# Designing a minibinder against a DUF669 domain-containing protein

The target is a DUF669 domain-containing protein from Thermoactinomycetaceae.

Target sequence: MSWAAILKQYQDEYKQAEVSSFDELPDGRYRVRVQAARLKESKNQGIPMLEWEFVVAEGKYEGRHEWKYNLIVPDRIRWLKQDLFNAGLDLEELEKLEQELPQLLDRVLEIEIKTNKSEKTGKAYRNVYIRKVIDYKSFRKPDDSFAERHPGQKQPYDIADDDLPF

Starting binder sequence: NDPFTYYNNQAIQLAKNRLIRLLQELLFVLFNGGSSAEALFQIARYTRLIAPEIAEILRLKEEQEEHDEEQEEEGGQGQQEQ

A model of the two together, with the target as the first chain:
């Protein structure tokens, strides 16, 4: 009996089996930093969208990246407005979105990753929800100094912007 | 007047600020580390966080250069607008 003949018996179950993404964050709530929020167009249809890039700010998954997209089309505008509002950007005029996007940079947000199942297709869809602002870094004083982070300790070197090779 | 450049300059400066903080913390651990196991954990943590910041800064600078080239091509072609 050949291995091909044995394996052929299970092809339908194999095709229907779902696999988990090995690199994706598990479902749950995360504190993330907004690394980017950019307007772009989808590659295939040129649909305008807002792309969010998050970096997990603490815990087991610190440093992991997560992406979210808002399509900018009439039936999705409410979700864009809700996400911006939850991220602390309450725009009066949507046309000013691009010039206001830098305010989002480095904000710490709570996001929720949640897997939902479509009753129509039976497929699982992973959603990223912006829940609230944790820290409005763009409206604060510069980040805490070395002395604040390590009271009573000497800074080994004074690293300045000009010390960077770029 | 150019929202793309304003955004990119802010993103670059913020990434530099994060990198400087991470370098300061790595140096602090190297000069003032406690137990060997804790020090190694912290060194590995900061090293893992530093590399993506360098990559991000380089990527943003490349995007800015590409943007500047596009603006020069548009401006350098000489539009007839009469």
């Amino acid at each position: 009996m050949s291995w091909a003949a044995i394996l052929k018996q299970y092809q339908d179950e194999y095709k229907q089996a779902e696999v988990s993404s090995f690199d994706e964050l598990p479902d749950g709530r995360y504190r993330v930093r907004v690394q980017a929020a950019r307007l772009k167009e989808s590659k295939n249809q040129g649909i305008p969208m807002l792309e969010w890039e998050f970096v997990v700010a603490e815990g087991k998954y610190e440093g992991r990246h997560e992406w979210k997209y808002n399509l900018i089309v009439p039936d999705r505008i409410r979700w864009l407005k809700q996400d911006l509002f939850n991220a602390g950007l309450d725009l009066e005029e949507l046309e000013k979105l691009e010039q206001e996007l830098p305010q989002l940079l480095d904000r710490v947000l709570e996001i929720e990753i949640k897997t939902n199942k479509s009753e129509k297709t039976g497929k699982a869809y992973r959603n990223v929800y912006i829940r609230k602002v944790i820290d409005y870094k763009s409206f604060r004083k510069p980040d805490d100094s070395f002395a604040e982070r390590h009271p009573g300790q000497k800074q080994p070197y004074d690293i300045a912007d000009d010390d960077l090779p770029f | 007047n150019d929202p793309f450049t304003y955004y990119n300059n802010q993103a670059i400066q913020l990434a530099k600020n994060r990198l400087i903080r991470l370098l300061q913390e790595l140096l602090f651990v190297l000069f003032n580390g406690g137990s060997s196991a804790e020090a190694l954990f912290q060194i590995a943590r900061y090293t893992r966080l530093i590399a993506p910041e360098i990559a991000e800064i380089l990527r943003l600078k490349e995007e800015q250069e590409e943007h500047d080239e596009e603006q020069e091509e548009e401006g350098g072609q000489g539009q007839q607008e009469q």

All structures and outcomes described here come from computation, and none has been measured in the laboratory.

## Design 1

Q: Gln42, in the binder's second helix, has no consistent contact with the target. What does Gln42Tyr do?

A: The design is predicted to bind far more weakly, and the starting sequence remains the incumbent, the best design so far. The variant cannot be placed reliably on the target, and the original contacts do not explain why.

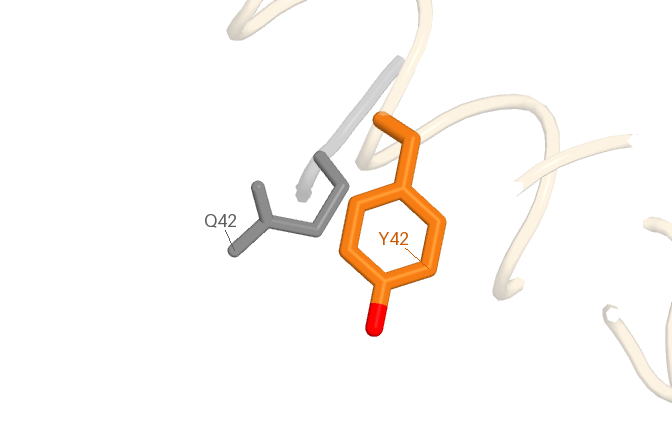
Gln42Tyr overlaid on the incumbent's pose, with the old side chain gray and the new one orange; target residues, blue in close-ups, are too distant to appear. Here and below, any dashes link polar atoms that lie close in one sampled model; the text goes by what most predictions agree on, which may be fewer bonds.

## Design 2

Q: Binder Leu49, also in the second helix, rests against target Glu62. How does Leu49Phe fare?

A: Predicted binding is much weaker, so Leu49 stays. No dependable bound arrangement emerges. One possibility is that a rigid aromatic ring is too bulky for the space leucine occupies beside Glu62.

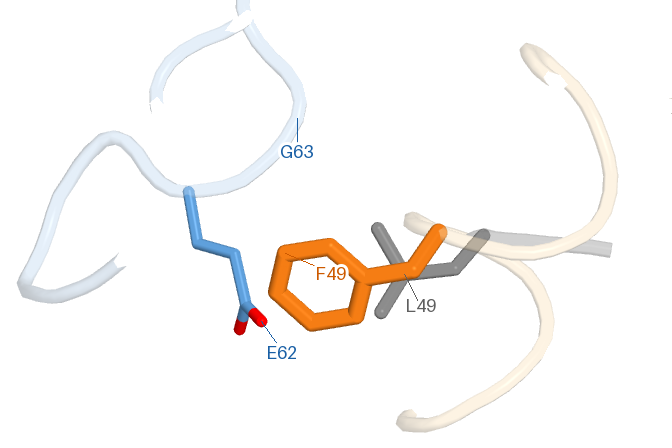
Leu49Phe overlaid on the incumbent's pose, with target Glu62 and Gly63.

## Design 3

Q: Asn9, in the binder's first helix, has no regular partner on the target. What follows from lengthening it with Asn9Gln?

A: This design is predicted to bind more weakly and is dropped. Gln9 finds no partner either, but contacts change elsewhere. For example, binder Gln24 gains a hydrogen bond to the backbone of target Ile159, while binder Arg21 loses its salt bridge to target Asp144 and binder Glu25 its hydrogen bond to target His150. The losses may outweigh the gains, though their link to position 9 is unclear.

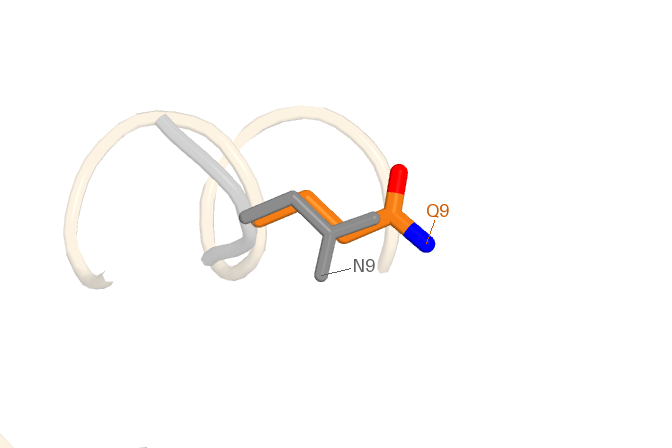
Asn9Gln, with no target residue near enough to be drawn.

## Design 4

Q: In the binder's first helix, Phe4 grazes target Arg38 and Glu98, and Phe28 lies against target Phe146, His150 and Gln153. Leu58, in its second helix, just reaches target Phe166. What is the effect of Phe4Met/Phe28Tyr/Leu58Ile?

A: The combination is predicted to bind more tightly and becomes the incumbent. Met4 keeps the same faint contacts, Tyr28 has the same neighbours as before, and Ile58 makes no lasting contact. Tyrosine's hydroxyl may suit the polar His150 and Gln153, but this design alone cannot apportion the credit.

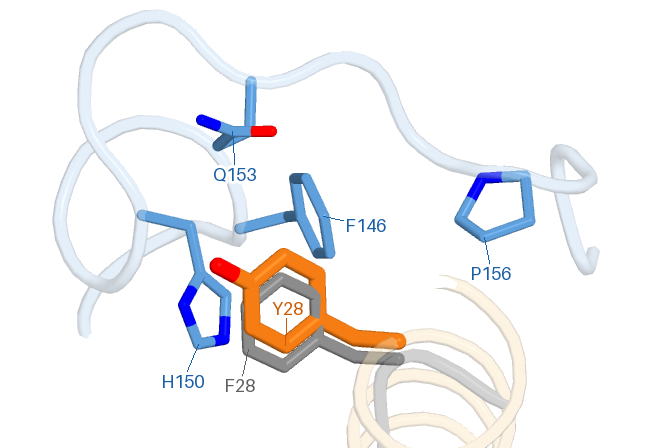
Phe28Tyr, with target Phe146, His150, Gln153 and Pro156.

## Design 5

Q: Binder Tyr28 sits against target Phe146, His150 and Gln153. What happens when Tyr28Phe removes its hydroxyl, leaving Met4 and Ile58 in place?

A: Modelled binding weakens, so Tyr28 is kept. Phenylalanine meets the same target residues, but packing is lost between binder Glu25 and target Arg149 and between binder Phe31 and target Tyr157, while binder Gln13 gains a hydrogen bond to target Asp161. This reversal isolates a benefit of tyrosine. No hydrogen bond from its hydroxyl is seen, so the advantage may lie in a better fit to partly polar surroundings.

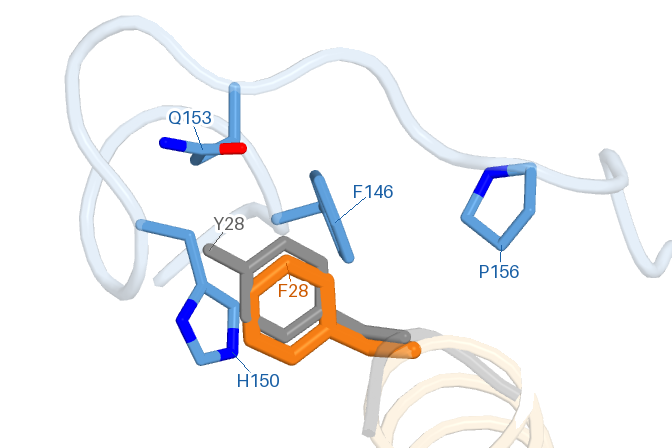
Tyr28Phe, with target Phe146, His150, Gln153 and Pro156.

## Design 6

Q: Binder Tyr7, in the first helix, hydrogen-bonds to the backbone of target Ala37 and nestles among Ala37, Arg38, Leu101, Pro102 and Leu105. How does Tyr7Phe compare?

A: It is predicted to bind far more weakly, and the incumbent stands. The variant's position on the target is uncertain. Since only the hydroxyl is removed, the backbone hydrogen bond probably anchors the ring in this largely hydrophobic patch.

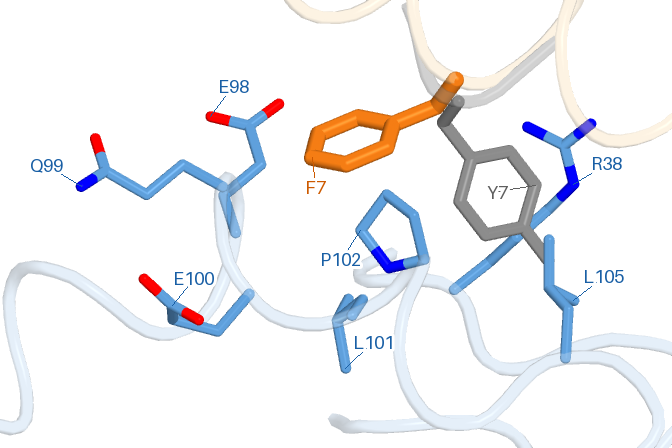
Tyr7Phe overlaid on the incumbent's pose, with target residues including Arg38, Leu101, Pro102 and Leu105.

## Design 7

Q: Binder Glu56, in the second helix, lies near target Glu53, which is also negatively charged. What does Glu56Phe bring?

A: Tighter binding is predicted, and Phe56 joins the incumbent. The ring settles against target Gln35 and Ala36. In addition, binder Arg59 forms a salt bridge with target Glu53, and the binder's own Glu53 hydrogen-bonds to target Gln35. The gain likely comes from trading charge repulsion for packing, helped by these new polar pairs.

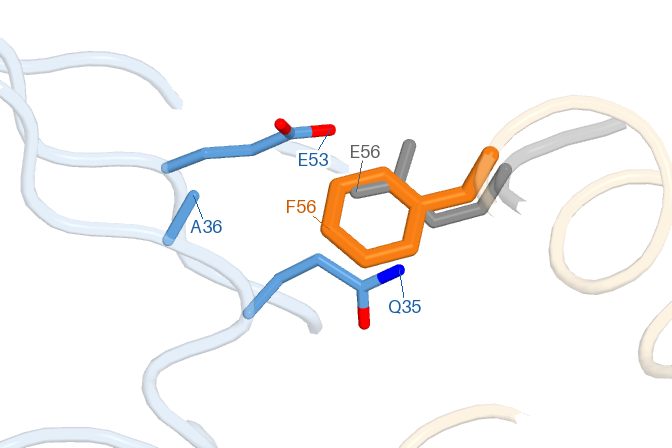
Glu56Phe, with target Gln35, Ala36 and Glu53.

## Design 8

Q: Binder Tyr7 bonds to the backbone of target Ala37. Further along the first helix, Lys16 pairs with target Asp161 and contacts Leu164 and Phe166, while binder Glu25 pairs with target Arg149 and hydrogen-bonds to His150. What comes of Tyr7Leu/Lys16Leu/Glu25Lys?

A: The design is expected to bind more weakly and is set aside. The binder shifts on the target. Leu7 retains most of the packing without the hydrogen bond, Leu16 has no stable partner, and Lys25 moves to target Ile159, Asp161 and Leu164. Losing the original polar pairs is a plausible cause, but no single substitution can be blamed.

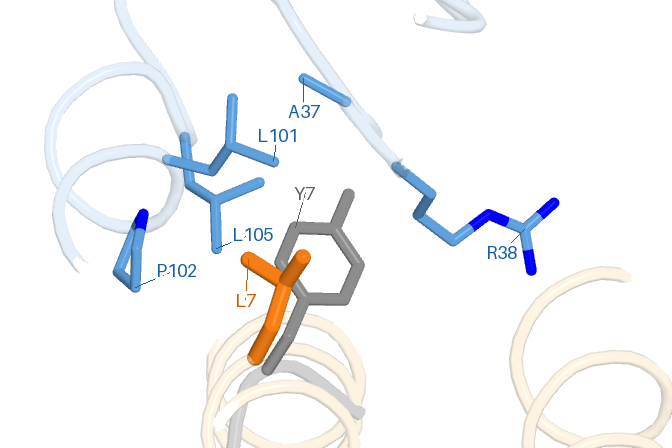
Tyr7Leu, with the incumbent overlaid on the variant's pose beside target Ala37, Arg38, Leu101, Pro102 and Leu105.

## Design 9

Q: In the incumbent's first helix, Gln13 only brushes target Asp161. Does Gln13Ser change anything?

A: Predicted binding is about the same, and the incumbent keeps Gln13. Ser13 makes no consistent contact, and binder Pro3 picks up packing with target Gln99. The glutamine's faint contact seems to contribute little.

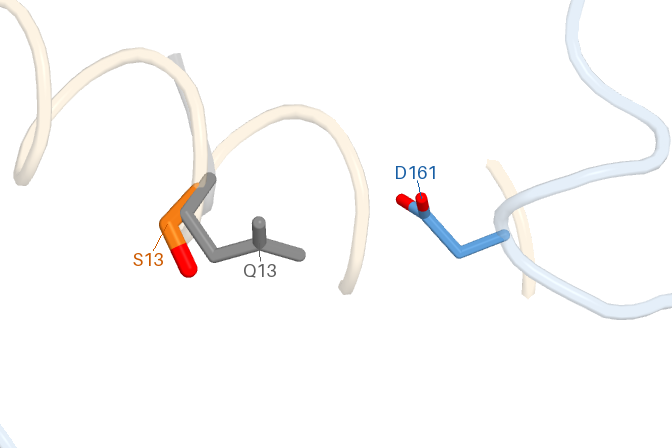
Gln13Ser, with target Asp161.

## Design 10

Q: Binder Arg21, in the first helix, forms a salt bridge with target Asp144 and leans on Arg149. In the second helix, binder Glu53 pairs with target Arg33 and hydrogen-bonds to Gln35, while binder Leu60 skims target Arg38. How does Arg21Lys/Glu53Asp/Leu60Glu turn out?

A: Computed binding falls sharply, and nothing is carried forward. There is no trustworthy model of the complex. Lys21 and Asp53 preserve charge but are shorter, so they may fail to reach their partners. The new charge at position 60 could also be responsible.

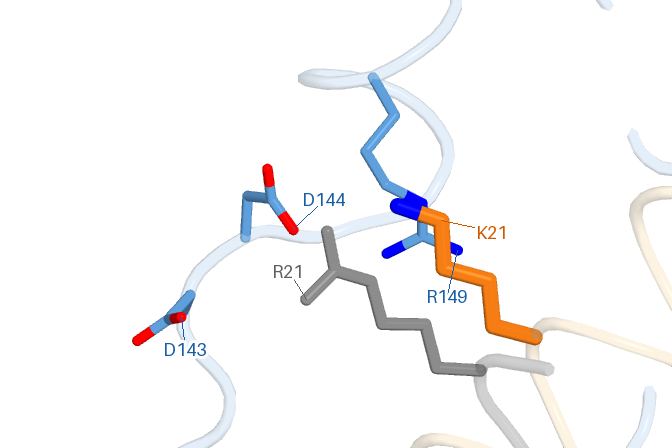
Arg21Lys overlaid on the incumbent's pose, with target Asp143, Asp144 and Arg149.

## Design 11

Q: Binder Met4 and Ala11, in the first helix, and Pro52, in the second, lightly touch target Glu98, Leu105 and His65, respectively. What does Met4Leu/Ala11Gly/Pro52Arg do?

A: It is predicted to bind more weakly than the incumbent, which stays. Leu4 and Gly11 make only marginal contacts, and Arg52 hydrogen-bonds to the backbone of target Gly63. Binder Arg18 and Glu53 lose their hydrogen bonds to target Gln35, as does binder Arg48 to the backbone of target Glu62. These losses, or glycine's tendency to loosen a helix, may outweigh the new bond.

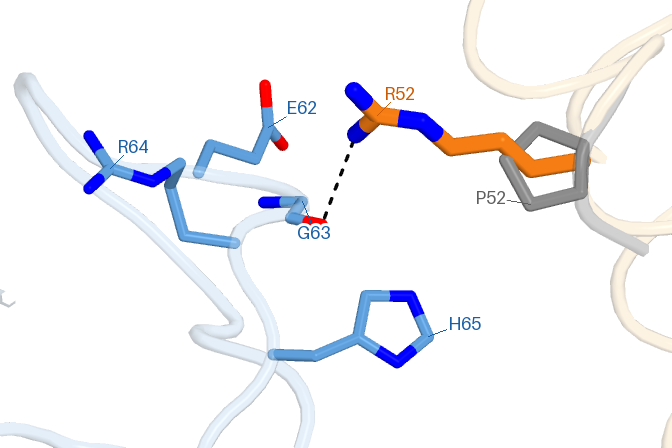
Pro52Arg, with target Glu62, Gly63, Arg64 and His65.

## Design 12

Q: Binder Asn17, in the first helix, has no regular target partner. In the second, Arg45 and Glu63 form salt bridges with target Glu62 and Arg38, respectively. What is the result of Asn17Pro/Arg45Lys/Glu63Gln?

A: The prediction is weaker binding, leaving the incumbent in place. Pro17 has no partner either, and both salt bridges dwindle to glancing contacts. That loss may explain the result, although proline could also distort the first helix.

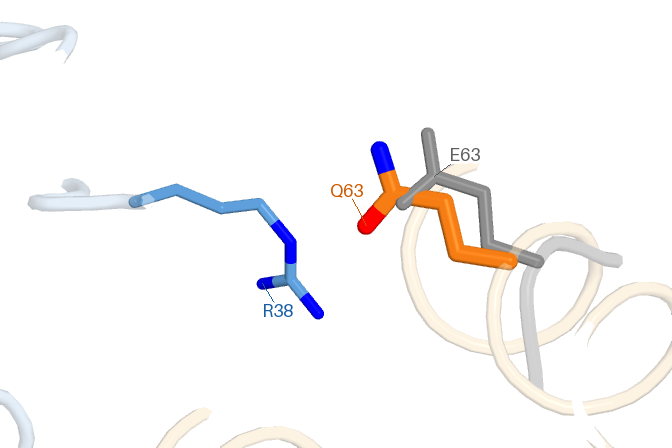
Glu63Gln, with target Arg38.

## Design 13

Q: Binder Arg45 pairs with the oppositely charged target Glu62. How does Arg45Tyr fare on its own?

A: This design is predicted to bind more weakly, so Arg45 remains. Tyr45 hydrogen-bonds to Glu62 and lies against it, while binder Leu49 loses its contact there. A neutral hydrogen bond apparently does not replace the salt bridge, and the ring may crowd Leu49.

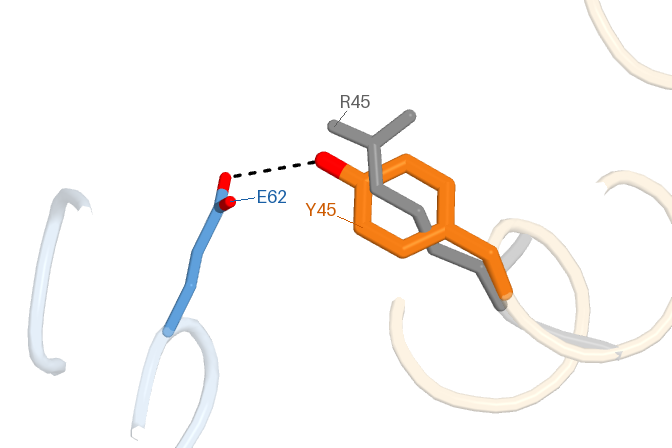
Arg45Tyr, with target Glu62.

## Design 14

Q: Binder Met4 grazes target Glu98, binder Leu23 in the same helix grazes target Ile159 and Leu164, and binder Pro52 just reaches target His65. What follows from Met4Glu/Leu23Val/Pro52Ala?

A: Modelled binding is essentially unchanged, and the incumbent is retained. Val23 fits against target Ile159 as binder Leu27 loses that contact, while Glu4 and Ala52 have no lasting partners. These positions appear tolerant, although opposing effects could be cancelling.

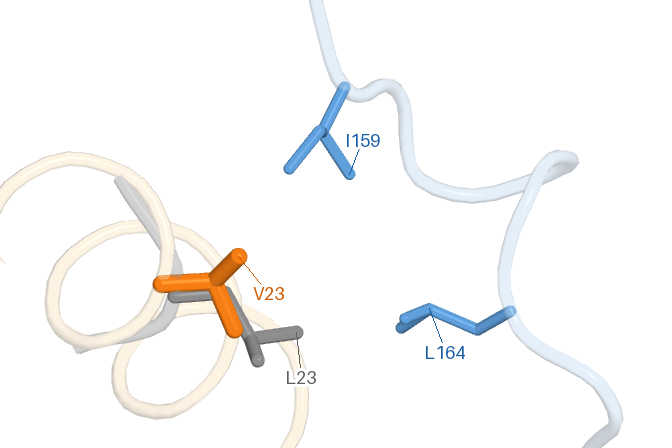
Leu23Val, with target Ile159 and Leu164.

## Design 15

Q: In the binder's second helix, Arg45 and Glu63 pair with target Glu62 and Arg38, and binder Ile54 rests on target Phe166. What is the effect of Arg45Leu/Ile54Met/Glu63Ala?

A: Binding is predicted to weaken, and the substitutions are discarded. Met54 still meets Phe166, but Leu45 hardly reaches Glu62 and Ala63 has no consistent contact. As in design 12, the missing salt bridges are a likely cause, though the individual effects cannot be separated.

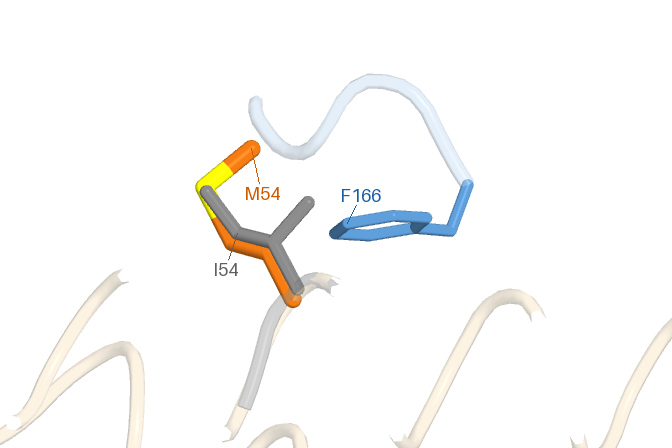
Ile54Met, with target Phe166.

## What this target wants from a binder

The best design overall is design 7, which carries Phe4Met/Phe28Tyr/Glu56Phe/Leu58Ile. It is predicted to bind far more tightly than the starting binder, and its interface is modelled with confidence.

Final binder sequence: NDPMTYYNNQAIQLAKNRLIRLLQELLYVLFNGGSSAEALFQIARYTRLIAPEIAFIIRLKEEQEEHDEEQEEEGGQGQQEQ

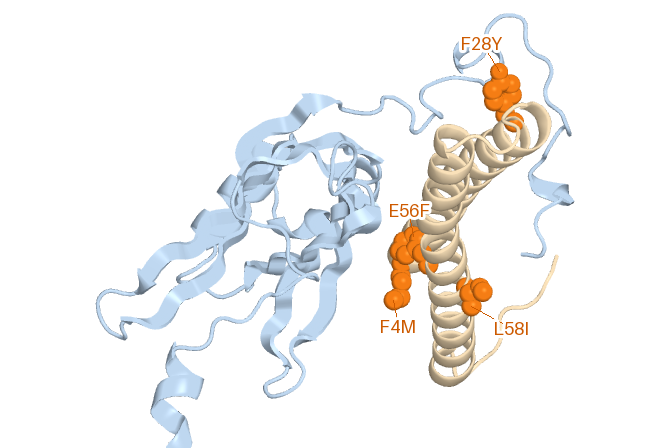
The final complex, with the target pale blue, the binder pale orange and the side chains that differ from the start as orange spheres.

The predictions favor aromatic side chains at three binder positions, each supported by a single substitution. Position 7 calls for tyrosine, which bonds to the backbone of target Ala37. Position 28 prefers tyrosine to phenylalanine beside target Phe146, His150 and Gln153. At position 56, phenylalanine against target Gln35 and Ala36 is preferred to an acid near target Glu53.

They also favor keeping complementary charges: binder Lys16, Arg21, Glu25, Arg45, Glu53 and Glu63 pair with target Asp161, Asp144, Arg149, Glu62, Arg33 and Arg38, respectively. Of these, only Arg45 is tested alone. Hydrophobic binder residues Leu19, Ile20, Leu27, Ile54 and Ile57 cover the target's Ile159, Leu164 and Phe166 in the model, though their importance is inferred from contacts.

The predictions argue against removing or shortening the charged partners, and against the aromatic rings tried at binder positions 45 and 49, beside target Glu62. Glycine and proline introduced into the first helix are suspect, but appear only alongside other substitutions. Binder positions 4, 13, 23 and 52 seem to accept some variation, yet Gln42Tyr and Asn9Gln show that even a residue with no regular target contact can matter to predicted binding.